The target is indole-3-glycerol-phosphate synthase from Campylobacter: MKILGDELIKFEPLYLCKSEDEISSSRQNLFKFDRNFIKRALEVGASFSVFVTNANEAIIANAAGAKFIIADIDIAKDLAKIAESYLFDALIAVLIKDESELAQLAKFNIDAAILPNAIKE

The starting design is a helical minibinder of 68 residues: SARERALAHMKRKHFAIKDAHKAGIDARAEGEDLVAEIRAFLRRHPDSDFGHRIHRASVGLLEEILAQ

Backbone model:
């Protein structure tokens, strides 16, 4: 399991985008699933990660080339199974509050845990 | 890169074996060979997230094939 935002482990920050104009080809962009944000990232050749709320969004995000697909843990459990069955290139991730939640994620083949320190504004 | 080409090749083999099994074609030998190939790749690249994903998926597929 990959861990983003721990001081002991090297990681690439995720930069939260509030608008399409903030999407930059020089860094890992982060936004809620939105077809226009994804189109913009693809237009500029930017790497991007997305928050999703359902499997259809995850399937689309993976096909569009998302790096991380971030979901609530109950959804992420199901997404991890889909990602394994269809061999997603994208990594299924869960946003956690602190390291005490890591053991819970380890049981479900979730690819990454994202701590608050990994997300930059 | 050679690493990315190897992963893409193993991904194509995985789905070819899956399709053969669904069609009733005996893919047992191909399944065993793919798992061995993925394991050799992971000895060279133990940090490959996709390598570990395809390993789990291909072991599961081989288990389905062997279960008859």

The site on the target runs from a helix end (Ala83 to Tyr86) through a loop (Leu87 to Ala90) into a strand (Leu91 and Ile92), with Met1, Lys2 and Asp111 nearby. It mixes hydrophobic side chains with the acids Glu84, Asp89 and Asp111, and the binder faces it with its first and third helices.

All structures and binding effects here are computed predictions, not experimental findings. Every change is made in the binder, and each mutant is built from and compared with the reference, the best design so far.

Could Ala8→Gln and Phe50→Arg give the binder a tighter hold on the target? Ala8, in helix 1, makes no lasting contact, while Phe50, in helix 3, rests against target Leu87 and Phe88.

Prediction: Yes, a tighter hold is expected, and this mutant becomes the reference. Arg50 forms a salt bridge with target Asp89, which Gln8 just brushes. Binder Arg53 gains a bridge to target Glu84, while binder Ile54 and Ala57 lose packing. Pairing with the acids probably outweighs the lost hydrophobic contact, though the two changes cannot be judged separately.

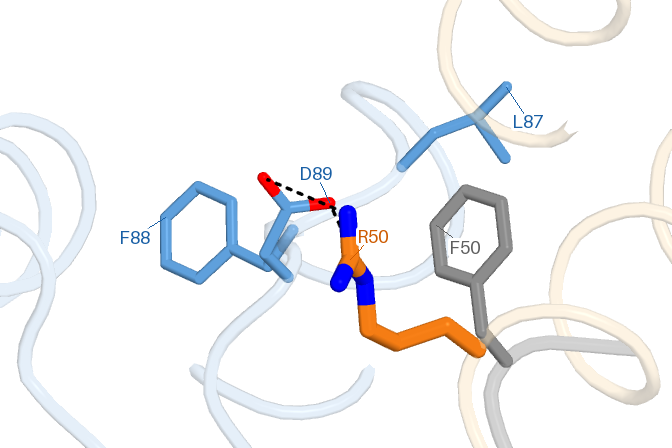
Phe50→Arg beside target Leu87, Phe88 and Asp89, with the old side chain gray, the new one orange and target residues blue. The close-ups each come from a single predicted structure, whose polar contacts are dashed; the description keeps to bonds found in a majority of the models.

I'm worried that Gly51→Ala, at a helix 3 position with no stable target contact, might wreck binding. Should I be?

Prediction: No, it should enhance binding, and the change is kept. Ala51 has no stable contact either, so the interface offers no explanation. Alanine favors a helix more than glycine does and may steady the stretch carrying binder Arg50 and Arg53.

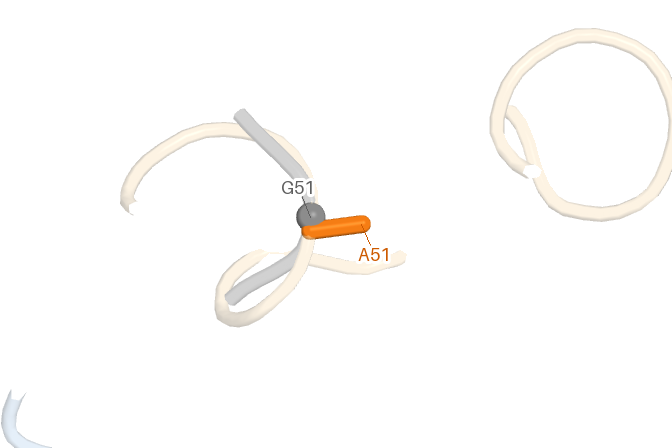
Gly51→Ala, with no target residue near enough to draw.

Is the interaction likely to be reinforced by His14→Tyr, Asp19→Arg, Asp49→Ala and His55→Tyr? His14, in helix 1, touches target Leu87, and Asp49, in helix 3, pairs with target Lys2 and lies against Leu91. Asp19 (helix 1) and His55 (helix 3) have no regular partner on the target.

Prediction: No, it is likely left as is, and the reference stays. Tyr14 still meets target Leu87, and Ala49 keeps the Leu91 contact without the salt bridge. That bridge seems dispensable, although a new hydrogen bond from binder Gln8 to target Asp89 could mask a cost.

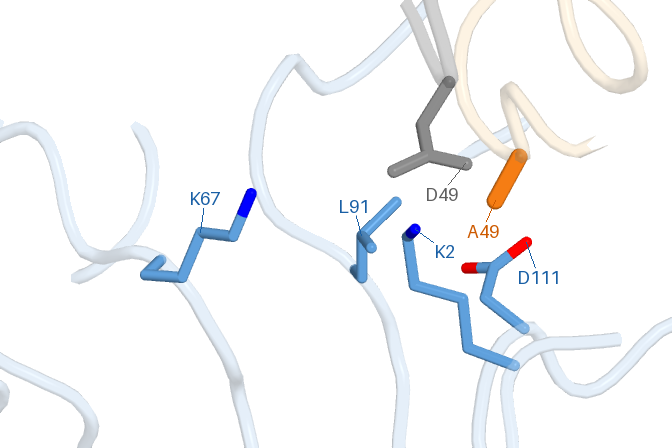
Asp49→Ala among target Lys2, Lys67, Leu91 and Asp111.

Glu64, late in helix 3, makes no sustained contact with the target. Could Glu64→Lys tighten the binder's hold?

Prediction: No, the modelled hold stays similar, and the change is not kept. Lys64 also finds no partner, which suggests that positive charge adds little when it is out of reach of the site's acids.

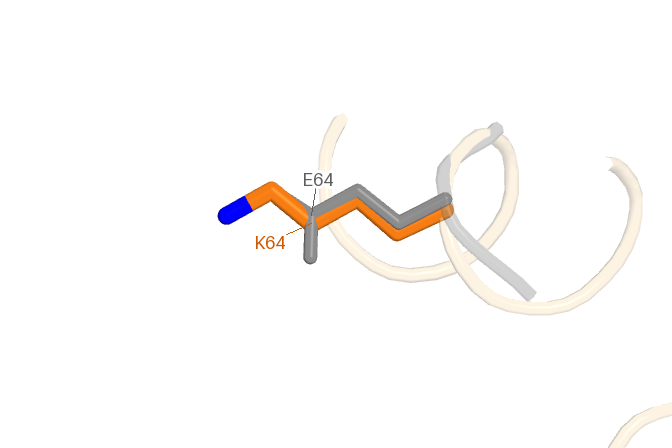
Glu64→Lys, with no target residue within drawing range.

Should I worry that Phe15→Tyr, Arg50→Glu, Arg53→Lys and Arg56→Phe might spoil binding? Phe15, in helix 1, covers target Tyr86 and Leu87. In helix 3, Arg50 pairs with target Asp89 and Arg56 with target Glu84. Arg53 bridges to target Asp111, hydrogen-bonds to the backbone of Phe88 and Ala90, and lies along Ala83, Glu84, Leu87 and Phe88.

Prediction: Yes, binding is predicted to worsen greatly, so the reference stands. No reliable bound arrangement emerges. Removing three arginines from an acidic site while placing a glutamate by target Asp89 plausibly ruins the charge match.

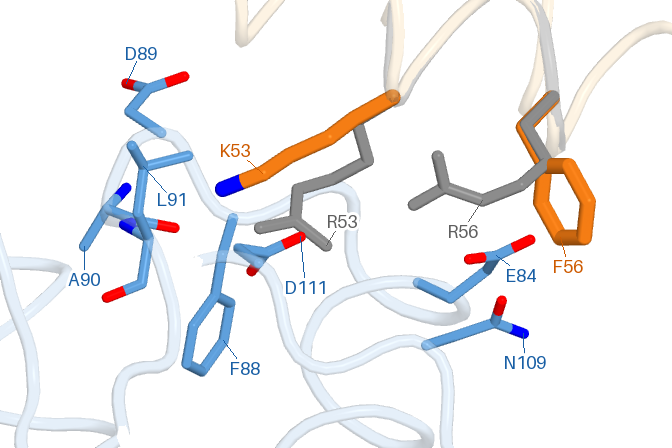
Arg53→Lys and Arg56→Phe laid onto the reference pose, near target Glu84, Phe88, Ala90 and Asp111.

Are Asp49→Arg and Arg53→Tyr likely to reinforce the interaction? Asp49 contacts target Lys2 and Leu91, and Arg53 holds the target's loop backbone and Asp111.

Prediction: No, it is likely to be severely undermined, and both changes are dropped. The mutant cannot be placed on the target with confidence. Tyrosine lacks arginine's charge and multiple hydrogen-bond donors, and Arg49 could repel target Lys2, so either may be responsible.

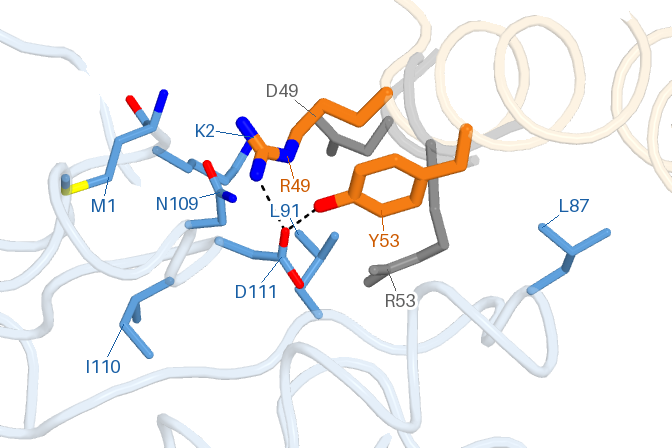
Arg53→Tyr and Asp49→Arg near target Lys2, Leu87, Leu91 and Asp111.

Could Arg3→Glu, Gln8→Ala and Arg50→Leu give a firmer grip? Arg3, early in helix 1, has no lasting target contact, while Gln8 grazes target Asp89 and Arg50 forms a salt bridge with it.

Prediction: No, the computed grip is much looser, and the reference is retained. Leu50 still touches target Asp89 but cannot balance its charge, and neither Ala8 nor Glu3 engages the target. Depriving that carboxylate of polar partners is the likeliest cause.

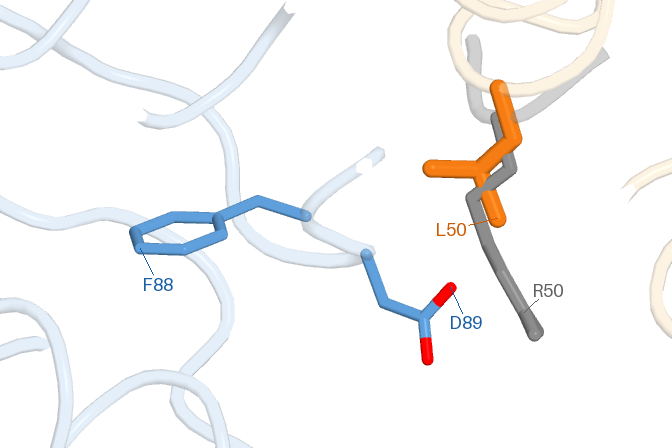
Arg50→Leu beside target Phe88 and Asp89.

Phe15 sits against target Tyr86 and Leu87, and Ile54, in helix 3, only skims Leu87. Is there reason to fear that Phe15→Tyr and Ile54→Leu will damage binding?

Prediction: Yes, predicted binding falls sharply, and neither is kept. Tyr15 hydrogen-bonds to the backbone of target Tyr86, and both new side chains rest on Leu87, so the contacts do not explain the loss. The hydroxyl may be costly to bury, or leucine's different branching may disturb the fit.

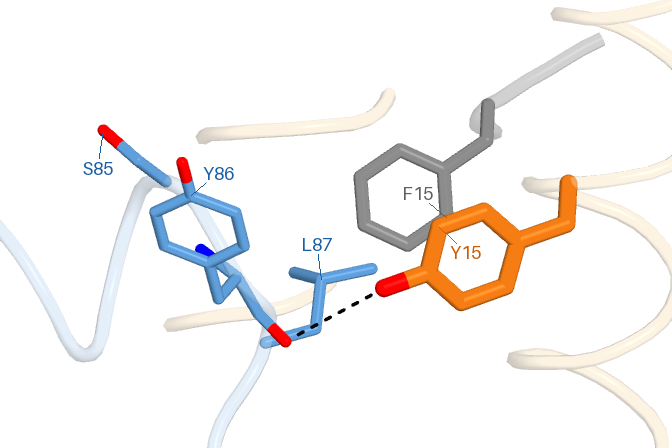
Phe15→Tyr next to target Ser85, Tyr86 and Leu87.

Is the interaction likely to be strengthened by Ala6→Ser, Lys13→Arg, Val35→Ile and Asp49→Leu? Ala6 and Lys13 (helix 1) and Val35 (helix 2) make no steady contact, while Asp49 bridges to target Lys2 and touches Leu91.

Prediction: Yes, it is likely strengthened, and all four changes enter the reference. Leu49 gives up the bridge and lies against target Leu91 and Asp111, while the other three stay off the interface. Binder Gln8 gains a hydrogen bond to target Asp89 and binder Ile54 settles on Leu87, although binder Glu4 nears the like-charged Asp89 and binder Arg53 loses its packing against Phe88. Replacing an acid near target Asp111 with a nonpolar side chain may help, but its share is not isolated.

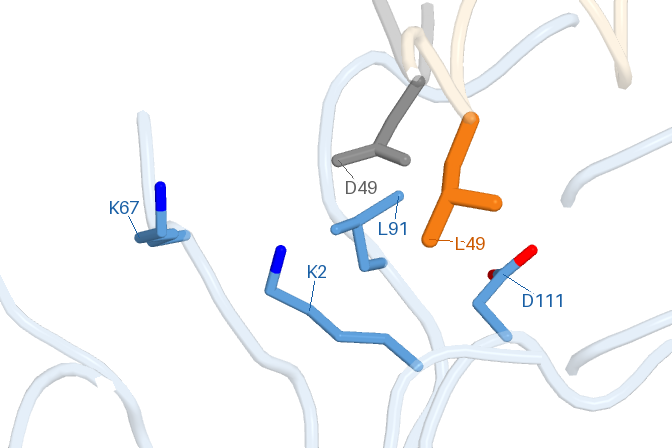
Asp49→Leu among target Lys2, Lys67, Leu91 and Asp111.

Could Lys11→Glu, His14→Val and Leu49→Tyr tighten the hold? Lys11, in helix 1, bridges to target Asp89 and both touches Leu87 and hydrogen-bonds to its backbone. His14 also meets target Leu87, and Leu49 meets Leu91 and Asp111.

Prediction: No, a far looser hold is expected, and the reference is unchanged. The model finds no dependable placement. Reversing a charge beside target Asp89 is the most obvious suspect, though the smaller Val14 and bulkier Tyr49 may contribute.

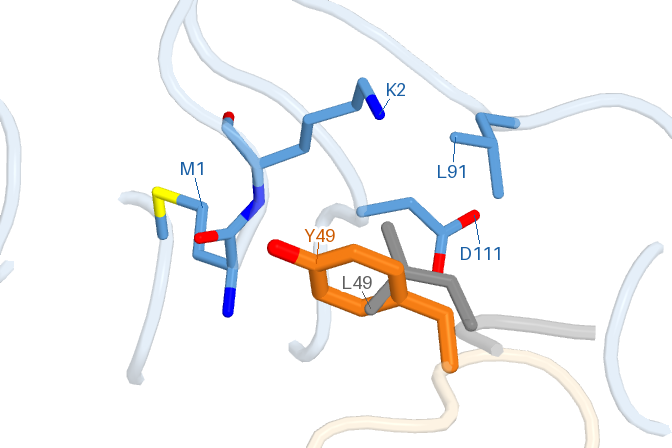
Leu49→Tyr near target Met1, Lys2, Leu91 and Asp111.

I'm concerned that Ala2→Arg and Arg3→Glu in helix 1, with His55→Leu in helix 3, might harm binding, although none of these positions steadily touches the target. Should I be?

Prediction: No, binding should improve, and this mutant becomes the reference. The new side chains also stay off the target, but packing shifts elsewhere: binder Leu49 moves from target Asp111 to Met1, binder Arg50 from Asp89 to Leu91 while keeping its salt bridge, and binder Arg53 from Ala83 to Asp111. The benefit may come indirectly from how the helices settle, and no single change can claim it.

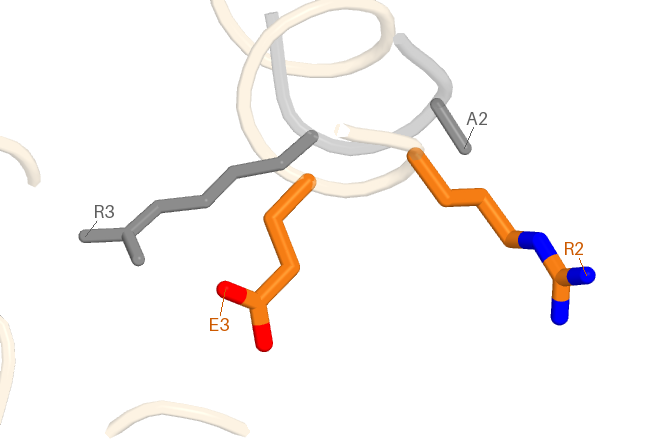
Ala2→Arg and Arg3→Glu, with no target residue close enough to show.

Are Lys11→His and Leu61→Phe likely to reinforce the interaction? Lys11 engages target Leu87 and Asp89, and Leu61, in helix 3, leans on target Ser85.

Prediction: No, they likely undermine it badly and are discarded. The bound position becomes uncertain. Histidine is shorter than lysine and mostly neutral, so it probably cannot keep the salt bridge, and phenylalanine might crowd the target's helix end.

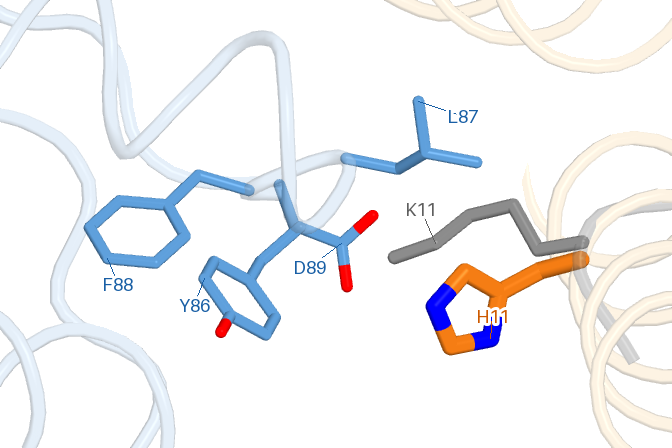
Lys11→His overlaid on the reference pose, beside target Tyr86, Leu87, Phe88 and Asp89.

Arg53 hydrogen-bonds to the backbone of target Phe88 and Ala90 and pairs with Asp111. Could Arg53→His alone give a tighter hold?

Prediction: No, the predicted hold is much looser, and arginine stays. No trustworthy complex results. This single change shows that the position matters in its own right, presumably because histidine has neither the reach nor the charge to join the loop backbone to the acid.

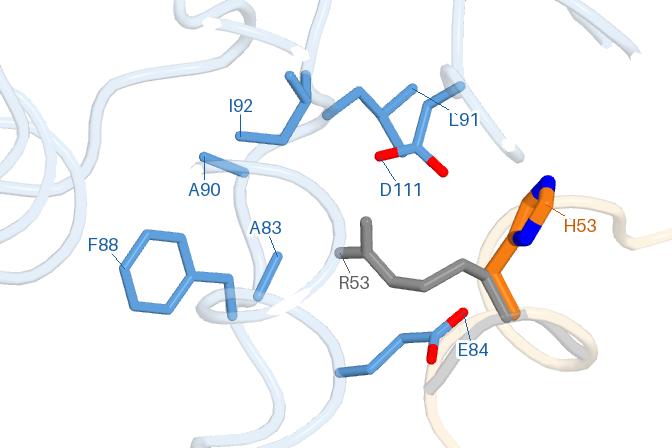
Arg53→His laid onto the reference pose, near target Phe88, Ala90, Leu91 and Asp111.

Ala57, in helix 3, sits against target Glu84. Should I worry that Ala57→Lys might wreck binding?

Prediction: Yes, binding is expected to worsen greatly, so alanine is retained. Lys57 touches target Glu84 without forming a salt bridge. Binder Arg53 picks up contacts with target Asp89 and Leu91, while binder Leu49 loses Met1 and binder Arg50 loses Leu91. The long side chain may displace helix 3 at a spot better suited to a small one.

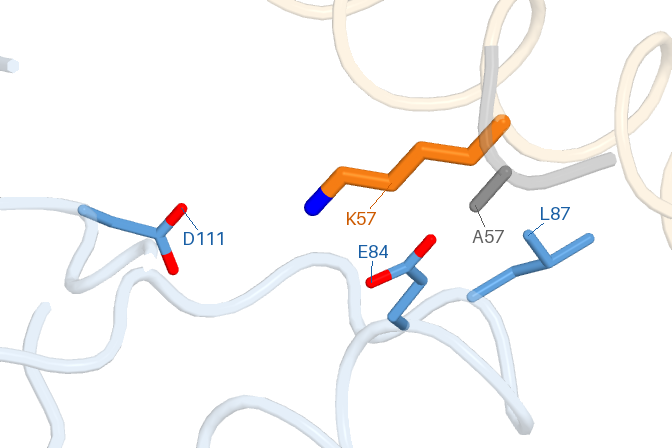
Ala57→Lys with target Glu84, Leu87 and Asp111.

Is the interaction likely to be reinforced by His14→Leu, Arg53→His, Ala57→Asn and Leu61→Met? His14 touches target Leu87, Arg53 holds the target's loop backbone and Asp111, and Ala57 and Leu61 rest on target Glu84 and Ser85, respectively.

Prediction: No, it is likely to be greatly undermined, and none of the four is kept. The model settles on no convincing complex. Arg53→His was damaging by itself and could account for the loss, so little can be inferred about the other changes except that they fail to rescue it.

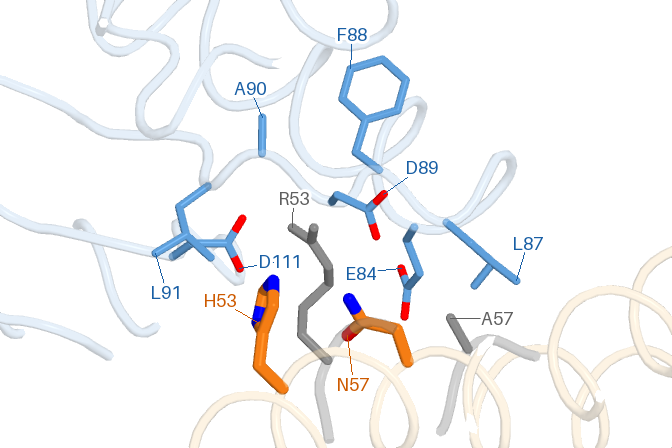
Arg53→His and Ala57→Asn near target Glu84, Phe88, Ala90 and Asp111.

Gln8 hydrogen-bonds to target Asp89. Could Gln8→Ile give the binder a tighter hold?

Prediction: No, the modelled hold is much looser, and the reference stands. Ile8 makes no stable contact, and binder Leu49 and Arg50 lose their packing against target Met1 and Leu91, respectively. Binder Glu4 is no longer close to target Asp89, but any relief does not make up the loss. Isoleucine's side chain cannot donate a hydrogen bond, so the result suggests that glutamine's amide helps position the binder.

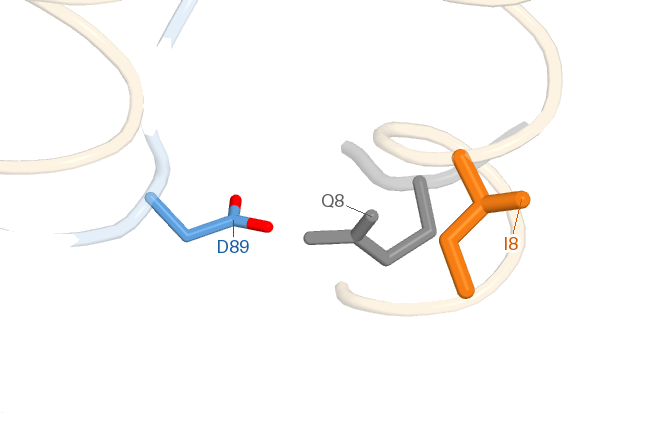
Gln8→Ile beside target Asp89.

I'm worried that Gln8→His, Lys11→Trp, Arg50→Lys and Arg53→Leu might ruin binding. Gln8, Lys11 and Arg50 all engage target Asp89, while Arg53 links the target's loop backbone to Asp111. Is the worry justified?

Prediction: Yes, binding is predicted to become far weaker, and the mutant is set aside. Its placement on the target is unreliable. Lys50 keeps a positive charge, but Trp11 and Leu53 cannot form salt bridges, which probably leaves target Asp89 and Asp111 short of partners.

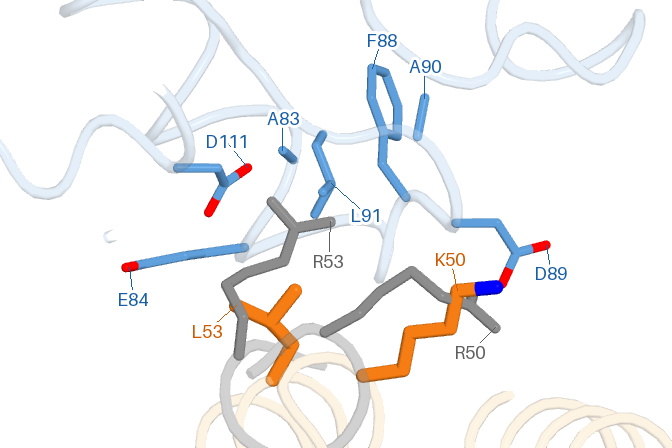
Arg53→Leu and Arg50→Lys laid onto the reference pose, near target Phe88, Asp89, Ala90 and Asp111.

Are Gln8→Ile, Lys11→Tyr, Phe15→Pro and Ile54→Leu likely to reinforce the interaction? Gln8 and Lys11 meet target Asp89, Phe15 covers target Tyr86 and Leu87, and Ile54 now lies against target Phe88.

Prediction: No, it is likely to be much weakened, and the reference is unchanged. No clear bound arrangement appears. Gln8→Ile already hurts alone, tyrosine removes a charge beside target Asp89, and proline may kink helix 1, so several effects could add up.

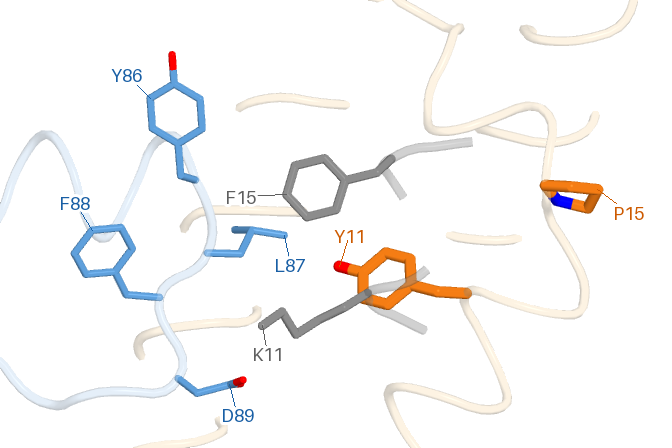
Lys11→Tyr and Phe15→Pro overlaid on the reference pose, beside target Tyr86, Leu87, Phe88 and Asp89.

The best design overall carries Ala2→Arg, Arg3→Glu, Ala6→Ser, Ala8→Gln, Lys13→Arg, Val35→Ile, Asp49→Leu, Phe50→Arg, Gly51→Ala and His55→Leu. It is predicted to bind far better than the starting design, with a confidently modelled interface.

Its sequence is: SREERSLQHMKRRHFAIKDAHKAGIDARAEGEDLIAEIRAFLRRHPDSLRAHRILRASVGLLEEILAQ

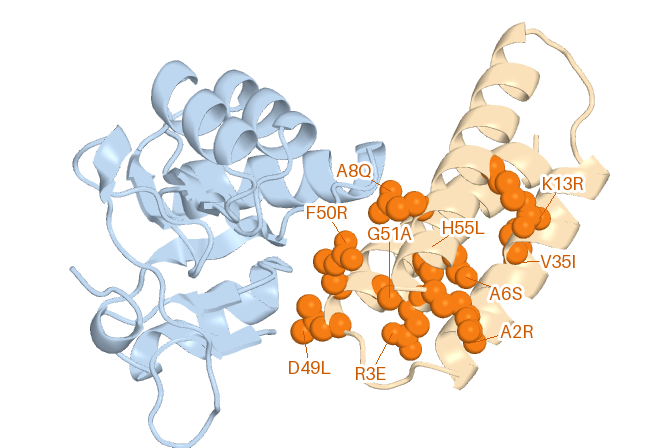
The whole final complex, with the target pale blue, the binder pale orange and the side chains that differ from the start as orange spheres.

Against this target, the predictions favor a binder that gives the site's acids well-placed partners. Arginine at position 53 joins the target's loop backbone to Asp111, and every mutant replacing it fares far worse. Target Asp89 is best served by an amide from binder Gln8 and positive charges from binder Lys11 and Arg50.

Around these polar contacts, the favored design packs His14, Phe15 and Ser58 against target Leu87, Ile54 against target Phe88 and Leu61 against target Ser85. A nonpolar leucine suits binder position 49, where the bridge to target Lys2 appears unnecessary. Alanine is preferred at 57, probably for its small size, and at 51, probably for helix stability.

The predictions argue against nonpolar or acidic replacements for the partners of target Asp89, and against a long side chain at binder position 57, even one whose charge complements target Glu84. They also advise caution at binder Phe15 and Ile54, where even a conservative pair of changes is computed to be very costly.